Engineer: The target is a phospholipase from Corynebacterium, with this sequence: MIYSLETRDMPGYGNWCGPGHSGPGAPINTLDSLCQKHDKCYGSRGYFACSCDRELVQGIRKNRGKFNGVGENAMALAIATYFNSALCNPLA

The starting binder is a nanobody, numbered sequentially along its chain: QVQLVESGGGLVQAGGSLRLSCAASGNLGSIYLVGWYRQTPGSQRELVATILIVIGSDAGNTNYVDSVKGRFTISGDNAKNTVYLQMSSLKPEDTAVYYCNLRQFRRASVRYDSYWGQGTQVTVSS

In silico complex, binder last:
Amino acid sequence: MIYSLETRDMPGYGNWCGPGHSGPGAPINTLDSLCQKHDKCYGSRGYFACSCDRELVQGIRKNRGKFNGVGENAMALAIATYFNSALCNPLA
Amino acid sequence: QVQLVESGGGLVQAGGSLRLSCAASGNLGSIYLVGWYRQTPGSQRELVATILIVIGSDAGNTNYVDSVKGRFTISGDNAKNTVYLQMSSLKPEDTAVYYCNLRQFRRASVRYDSYWGQGTQVTVSS
Repeated sequence: MIYSLETRDMPGYGNWCGPGHSGPGAPINTLDSLCQKHDKCYGSRGYFACSCDRELVQGIRKNRGKFNGVGENAMALAIATYFNSALCNPLA
Repeated sequence: QVQLVESGGGLVQAGGSLRLSCAASGNLGSIYLVGWYRQTPGSQRELVATILIVIGSDAGNTNYVDSVKGRFTISGDNAKNTVYLQMSSLKPEDTAVYYCNLRQFRRASVRYDSYWGQGTQVTVSS
């Protein structure tokens, strides 16, 4: 009897967005490059840095029109919405 | 963990309607993205529609692929943790197994957890 209700996606949207490790490899699209920049931003400014989250959200807004297809656009909106409301460290 | 159960599939004649349900349980968080995908044998799953759910907000933002715009409507009932796909003006090419996917973001990154249901068959006869 198969009754499992848990199905897990394969890792990642691109190399830098989504579950799993940061990288390796070059970003695969515009959204993935913004995720990479955010990941590196936390590395340099500290985990949860509000400035990093703000730059990610602004980067998504600035790059409207460069996201390809419904999936990339839906993910870009989800990420911007999440980080626009997420708790962060205001001293960084 | 999150669990998803799809329901509402079945056999319907072309021009007919069906409503699919994706019932979610577990710790969903306050912001999550739900997508309906469909798959025919020998092909990859293709995205159909998405809804971004924000708890405490009145409406979720929706997106549709061109082939279903004007025919399919995605919606949510946050009180029931359920997302629906209302399918109208069904065509034989809509025949597929339909899956729901839920992606929730971790607090500290652009990483997300992704969960799939088992799927529900939709068959549209000509």

How does it sit?

Analyst: All structures and binding effects here are computed estimates, untested by experiment. The binder's CDR1, CDR2 and nearby framework lie along a target helix bearing V70, A74, L77, A78 and T81. In CDR3, F105 rests on that helix, V110 reaches target C35, H38 and F83, and R111 and Y112 meet the target loop around G18.

Engineer: What does A108Y/V110T do in CDR3?

Analyst: A108 lies against target F48, and V110 against target C35, H38 and F83. The pair is predicted to be harmful. No reliable pose emerges, so contacts cannot show which substitution is responsible.

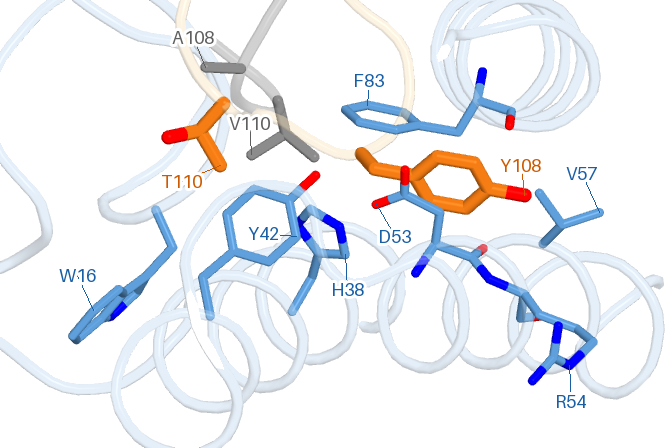
A108Y/V110T overlaid on the earlier pose near target H38, Y42 and F83, with old side chains gray, new ones orange and target residues blue. Here and below, any dashes link polar atoms that lie close in one sampled model; the description keeps to bonds found in a majority of the models.

Engineer: And S30R in CDR1?

Analyst: S30 has no consistent target contact. The substitution is expected to enhance affinity and enters the parent sequence, the best design so far, on which each step builds. Arginine finds no steady partner either. Binder A108 gains target Y42 while binder R111 loses target G18, which leaves the benefit unexplained.

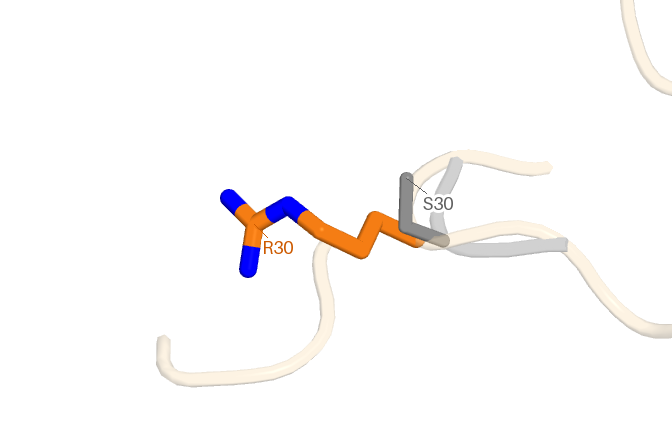
S30R, with no target residue near enough to draw.

Engineer: What about L33I/V110D?

Analyst: L33, in CDR1, touches target A74, M75 and A78, while V110 supplements its packing with a backbone hydrogen bond to target G18. Predicted affinity is about the same, so the parent sequence stays. The pose differs, however: I33 moves to target L87, C88 and N89, and D110 bonds to target R8 and D9, despite the latter's like charge. This says little about aspartate in valine's original site.

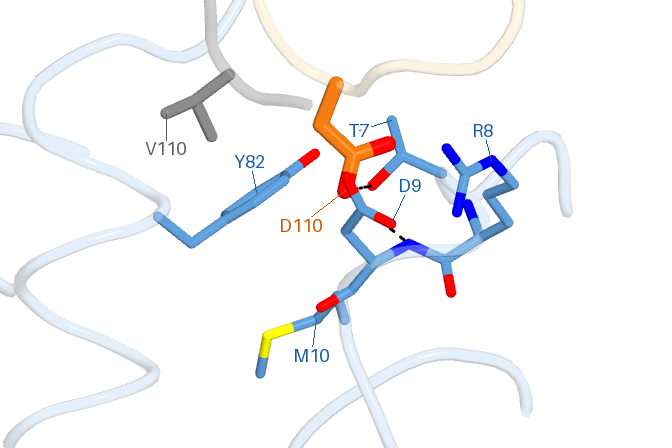
V110D near target R8, D9 and Y82, with the old binder overlaid on the new pose.

Engineer: How does S114P fare?

Analyst: S114, in CDR3, grazes target D9. Proline is predicted to be harmless, but offers no gain and is not kept. It brushes target M10 and P11 in a shifted pose, where contacts gained and lost elsewhere may cancel.

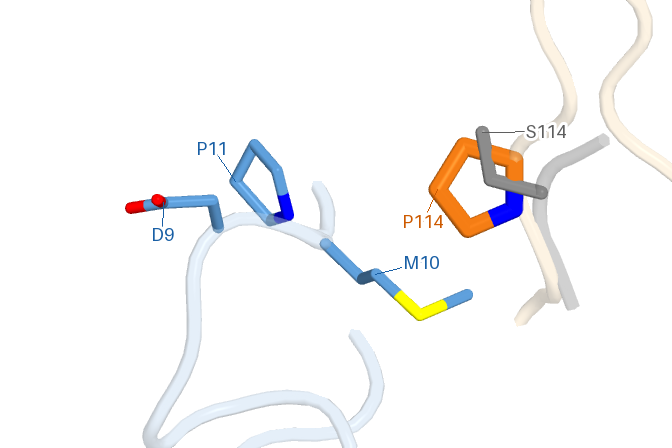
S114P beside target D9, M10 and P11.

Engineer: What happens with R103L?

Analyst: R103, in CDR3, forms a salt bridge with target D9. Leucine is predicted to be advantageous and joins the parent sequence. It settles against target M10 and M75, suggesting that nonpolar contact with these methionines is worth more than a charge pair that must compete with water.

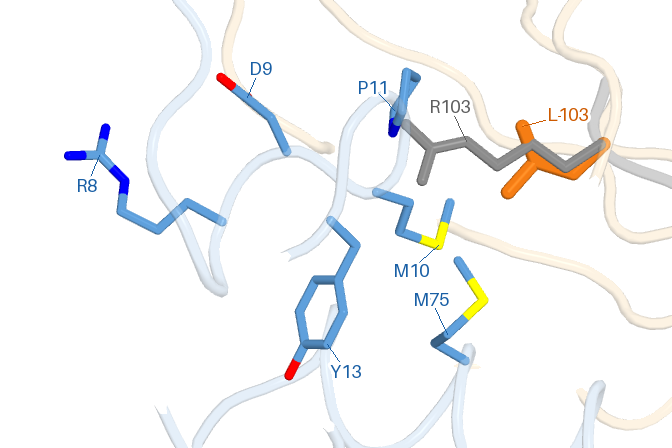
R103L among target D9, M10, P11 and M75.

Engineer: And I31K/T50N/Y112R, one in each CDR?

Analyst: I31 touches target T81 and Y82, and T50 meets target A74. Y112 lies against target P11, G18, P19 and M75 and bonds to the target M10 backbone. This step is expected to reduce affinity sharply. It yields no dependable pose. Putting charges into largely nonpolar contacts may be costly, though no single substitution can be blamed.

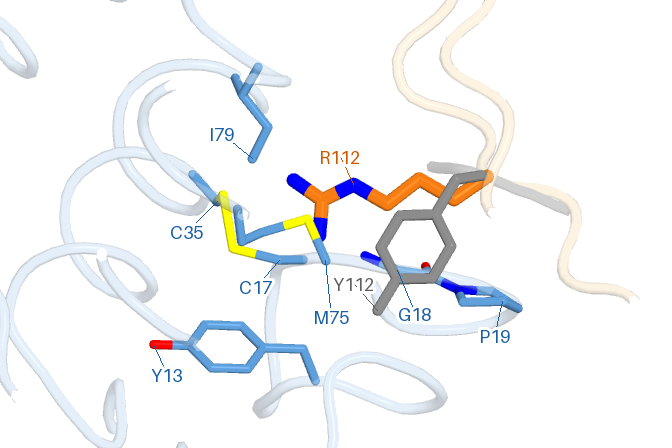
Y112R overlaid on the earlier pose near target G18, P19 and M75.

Engineer: What of T50R/R111L?

Analyst: T50 sits on target A74, and R111 along target G18 and H21. The combination is predicted to be very damaging, and its placement is uncertain. Arginine might crowd the helix, while leucine lacks side-chain hydrogen bond donors for the loop, but the two effects cannot be separated.

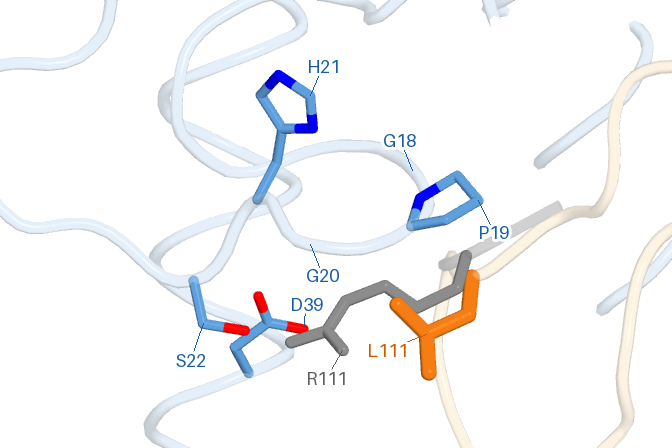
R111L by target G18, P19, G20 and H21.

Engineer: How about I31L/R106F/S109K?

Analyst: I31 rests on target T81 and Y82. In CDR3, R106 skims target P19 and Y82, and S109 skims target Y42 and F83. Together the substitutions are expected to reduce affinity. L31 keeps its partners, F106 grazes target Y82, and K109 lies against target Y42 and Y47. Binder framework Y37 loses target M10, but the contacts offer no clear explanation.

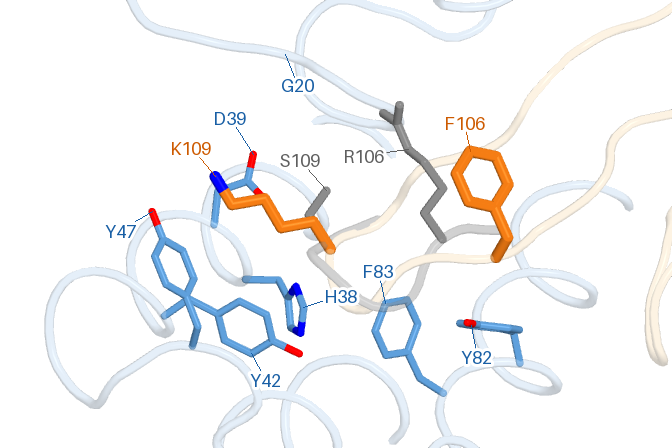
S109K and R106F near target Y42, Y47 and Y82.

Engineer: What follows from I31F/R106K/V110E?

Analyst: I31 and R106 start with those same contacts, and V110 sits among target C35, H38 and F83. This set is predicted to be severely harmful. F31 stays on the helix and K106 makes a backbone hydrogen bond to target Y82, but E110 holds no stable contact. A carboxylate probably suits that mostly nonpolar site poorly, although the other substitutions may contribute.

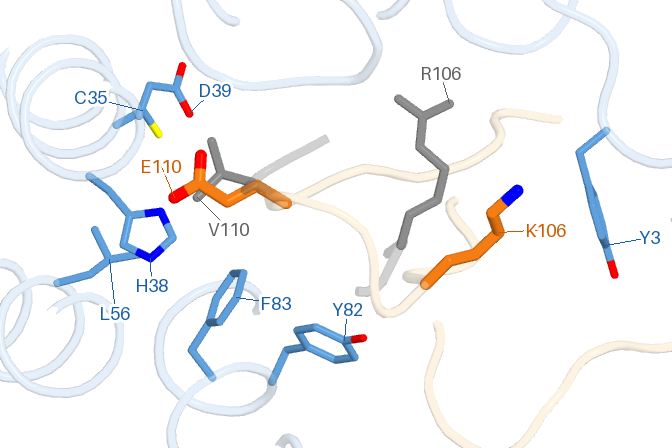
V110E and R106K with target C35, H38, Y82 and F83.

Engineer: And R106S/A108Y/V110G?

Analyst: R106 touches the target only lightly, as does A108 at target Y42 and F48, whereas V110 has both its packing and its bond to target G18. The step is predicted to be damaging. None of the new residues keeps a steady contact, and binder F105 loses target M75. Removing the valine side chain may loosen CDR3, though that change is not isolated.

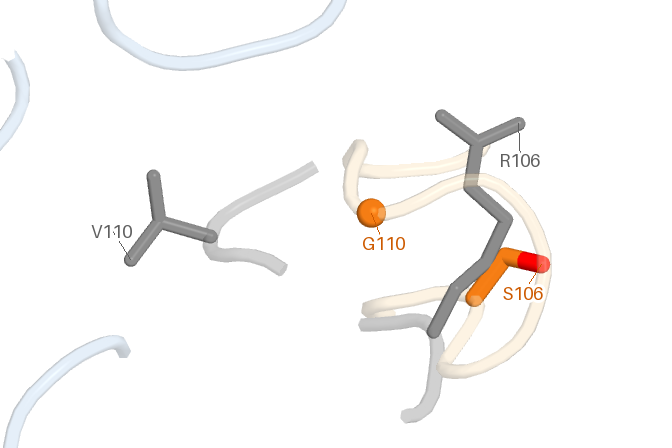
V110G and R106S, with the old binder overlaid on the new pose and no target residue close enough to draw.

Engineer: What does I31V/R106Y/V110T give?

Analyst: I31 meets target T81 and Y82, R106 brushes target P19 and Y82, and V110 occupies its usual site. These substitutions are expected to reduce affinity. V31 keeps its partners and Y106 grazes target Y82. T110 retains target G18, C35 and F83 but loses H38. Such small differences do not identify a cause.

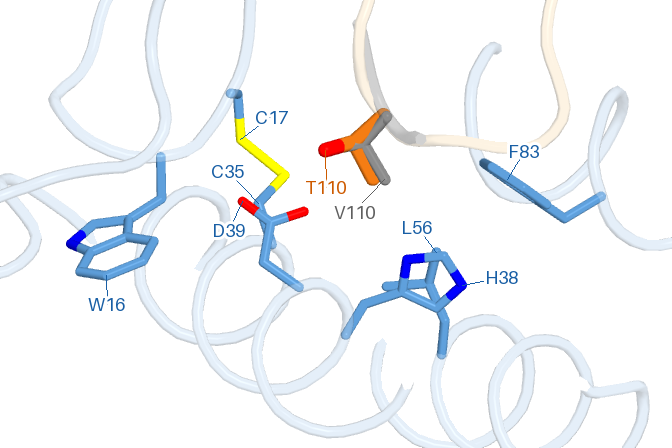
V110T among target W16, C35, H38 and F83.

Engineer: And V110T/Y112W?

Analyst: V110 touches target C35, H38 and F83, while Y112 spans target M10, P11, G18, P19 and M75. The pair is predicted to be tolerated, with no real gain, so the parent sequence stands. T110 moves to target F48, and W112 lies on target P19, M75, A78 and I79. Tryptophan's broader contact with the helix may offset losses elsewhere.

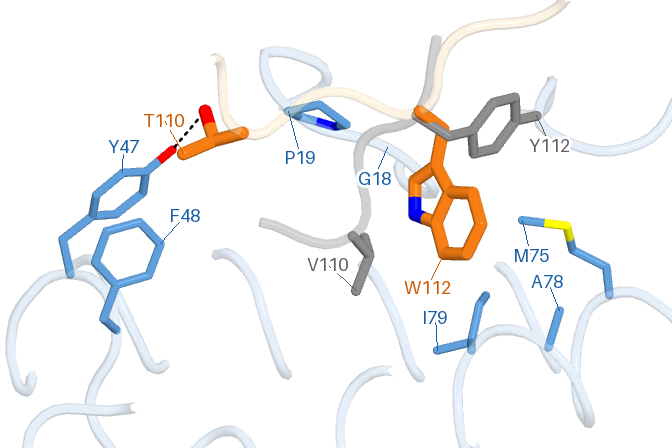
Y112W and V110T near target P19, F48, M75 and I79.

Engineer: What about I55A/A108Y/S114P?

Analyst: I55, in CDR2, has no stable partner. A108 grazes target Y42 and F48, and S114 grazes target P11. The combination is predicted to be helpful, and all three enter the parent sequence. Y108 lies against target F48 and makes a backbone hydrogen bond to target Y82, while P114 rests on target M10. Binder R106 and R111 gain bonds to the backbones of target G20 and G14, respectively, although some packing is lost elsewhere. CDR3 may be better seated, but no one substitution earns the credit, and S114P alone was neutral earlier.

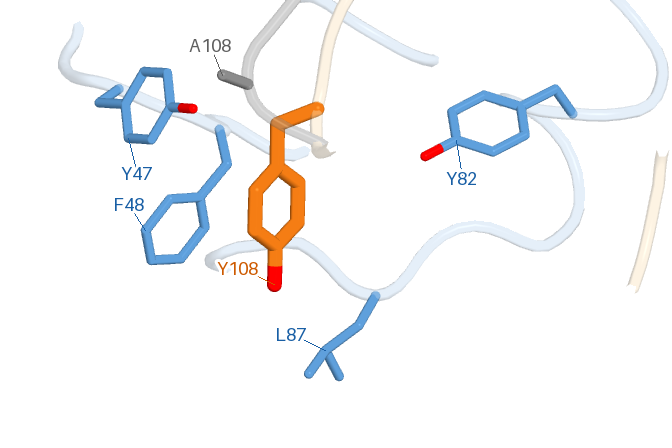
A108Y beside target Y47, F48 and Y82.

Engineer: How does I31A fare?

Analyst: I31 still lies on target T81 and Y82. Alanine is expected to reduce affinity greatly, and no trustworthy pose remains. With only one substitution, the effect belongs to this position. A methyl group is probably too small to cover that part of the helix.

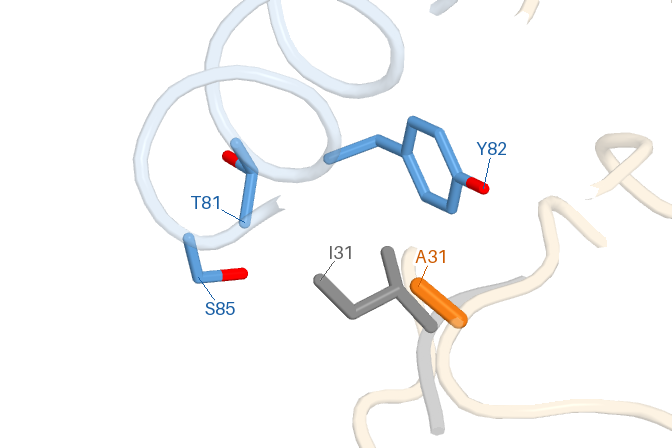
I31A near target T81, Y82 and S85.

Engineer: And Y108G/V110T?

Analyst: Y108 contacts target F48 and Y82, and V110 now touches target C35, I79 and F83. This step is predicted to be advantageous and becomes the parent sequence. G108 makes only glancing contacts, while binder R107 takes up target F48. T110 keeps valine's packing and adds hydrogen bonds to the backbones of target W16 and G18. Threonine offers valine's branched shape plus a hydroxyl, and a flexible glycine may help position it. Earlier combinations containing V110T were neutral or harmful in the predictions, so any benefit seems to depend on its neighbors.

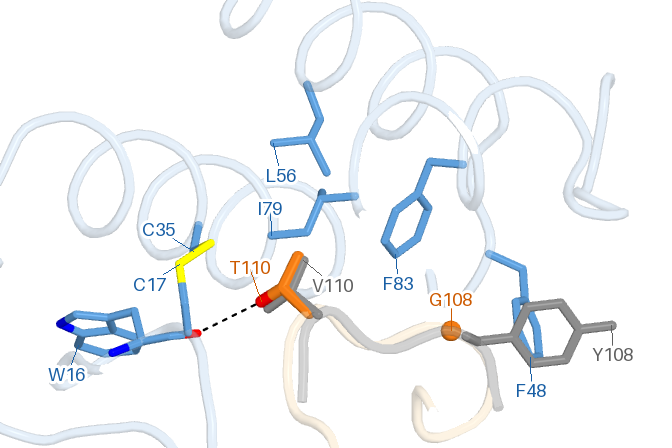
V110T and Y108G with target W16, C35, F48, I79 and F83.

Engineer: What does V54P do in CDR2?

Analyst: V54 just reaches target T81. Proline is predicted to be neutral and is not kept. It has no steady contact. Binder R30 gains target Y82 while binder N61 loses target L77, perhaps an even trade.

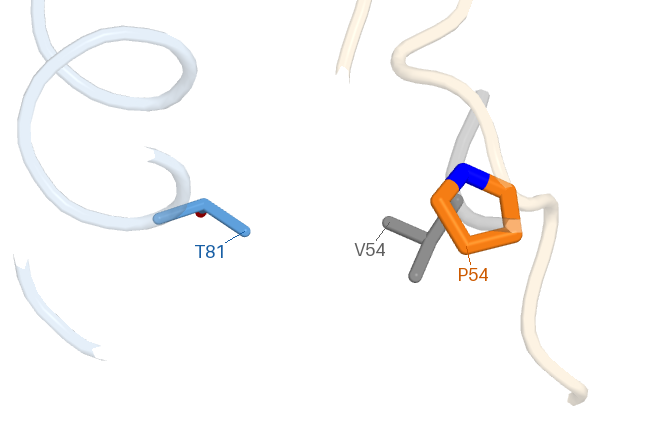
V54P near target T81.

Engineer: Which design comes out best?

Analyst: The one carrying S30R/I55A/R103L/A108G/V110T/S114P. Its interface is modeled with confidence, and together these substitutions are expected to enhance affinity greatly over the start: QVQLVESGGGLVQAGGSLRLSCAASGNLGRIYLVGWYRQTPGSQRELVATILIVAGSDAGNTNYVDSVKGRFTISGDNAKNTVYLQMSSLKPEDTAVYYCNLLQFRRGSTRYDPYWGQGTQVTVSS

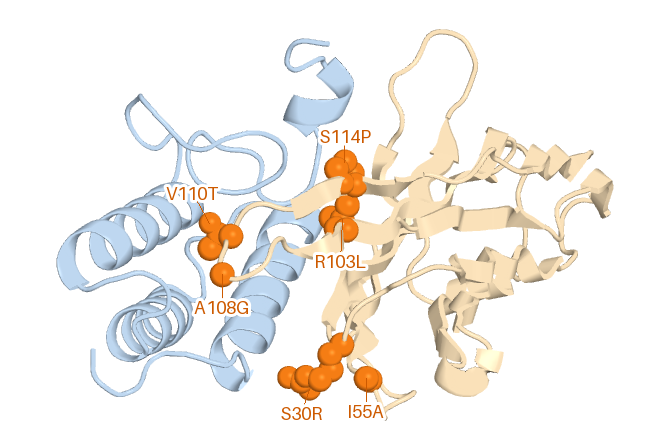
The final complex, with the target pale blue, the binder pale orange and side chains that differ from the start as orange spheres.

Engineer: So what does this target want from a binder?

Analyst: The predictions favor mostly nonpolar cover along the target helix from V70 to Y82, supplied by binder I31, L33, L47, T50, L52 and F105. The clearest evidence is for a substantial side chain such as isoleucine at binder position 31. Near target M10 and P11, they prefer leucine to arginine at binder position 103 and accommodate proline at 114.

In the middle of CDR3, they favor a small branched residue at 110 against target C35 and F83, with threonine doing best alongside glycine at 108. Binder R106 and R111 donate hydrogen bonds to the backbone of the target's glycine-rich loop, and an aromatic residue at 112 spans target P19 and M75.

They disfavor shrinking binder I31 to alanine. Less certainly, because these came in combinations, they argue against glutamate or glycine at 110, leucine at 111, and positive charges at 31, 50 or 112.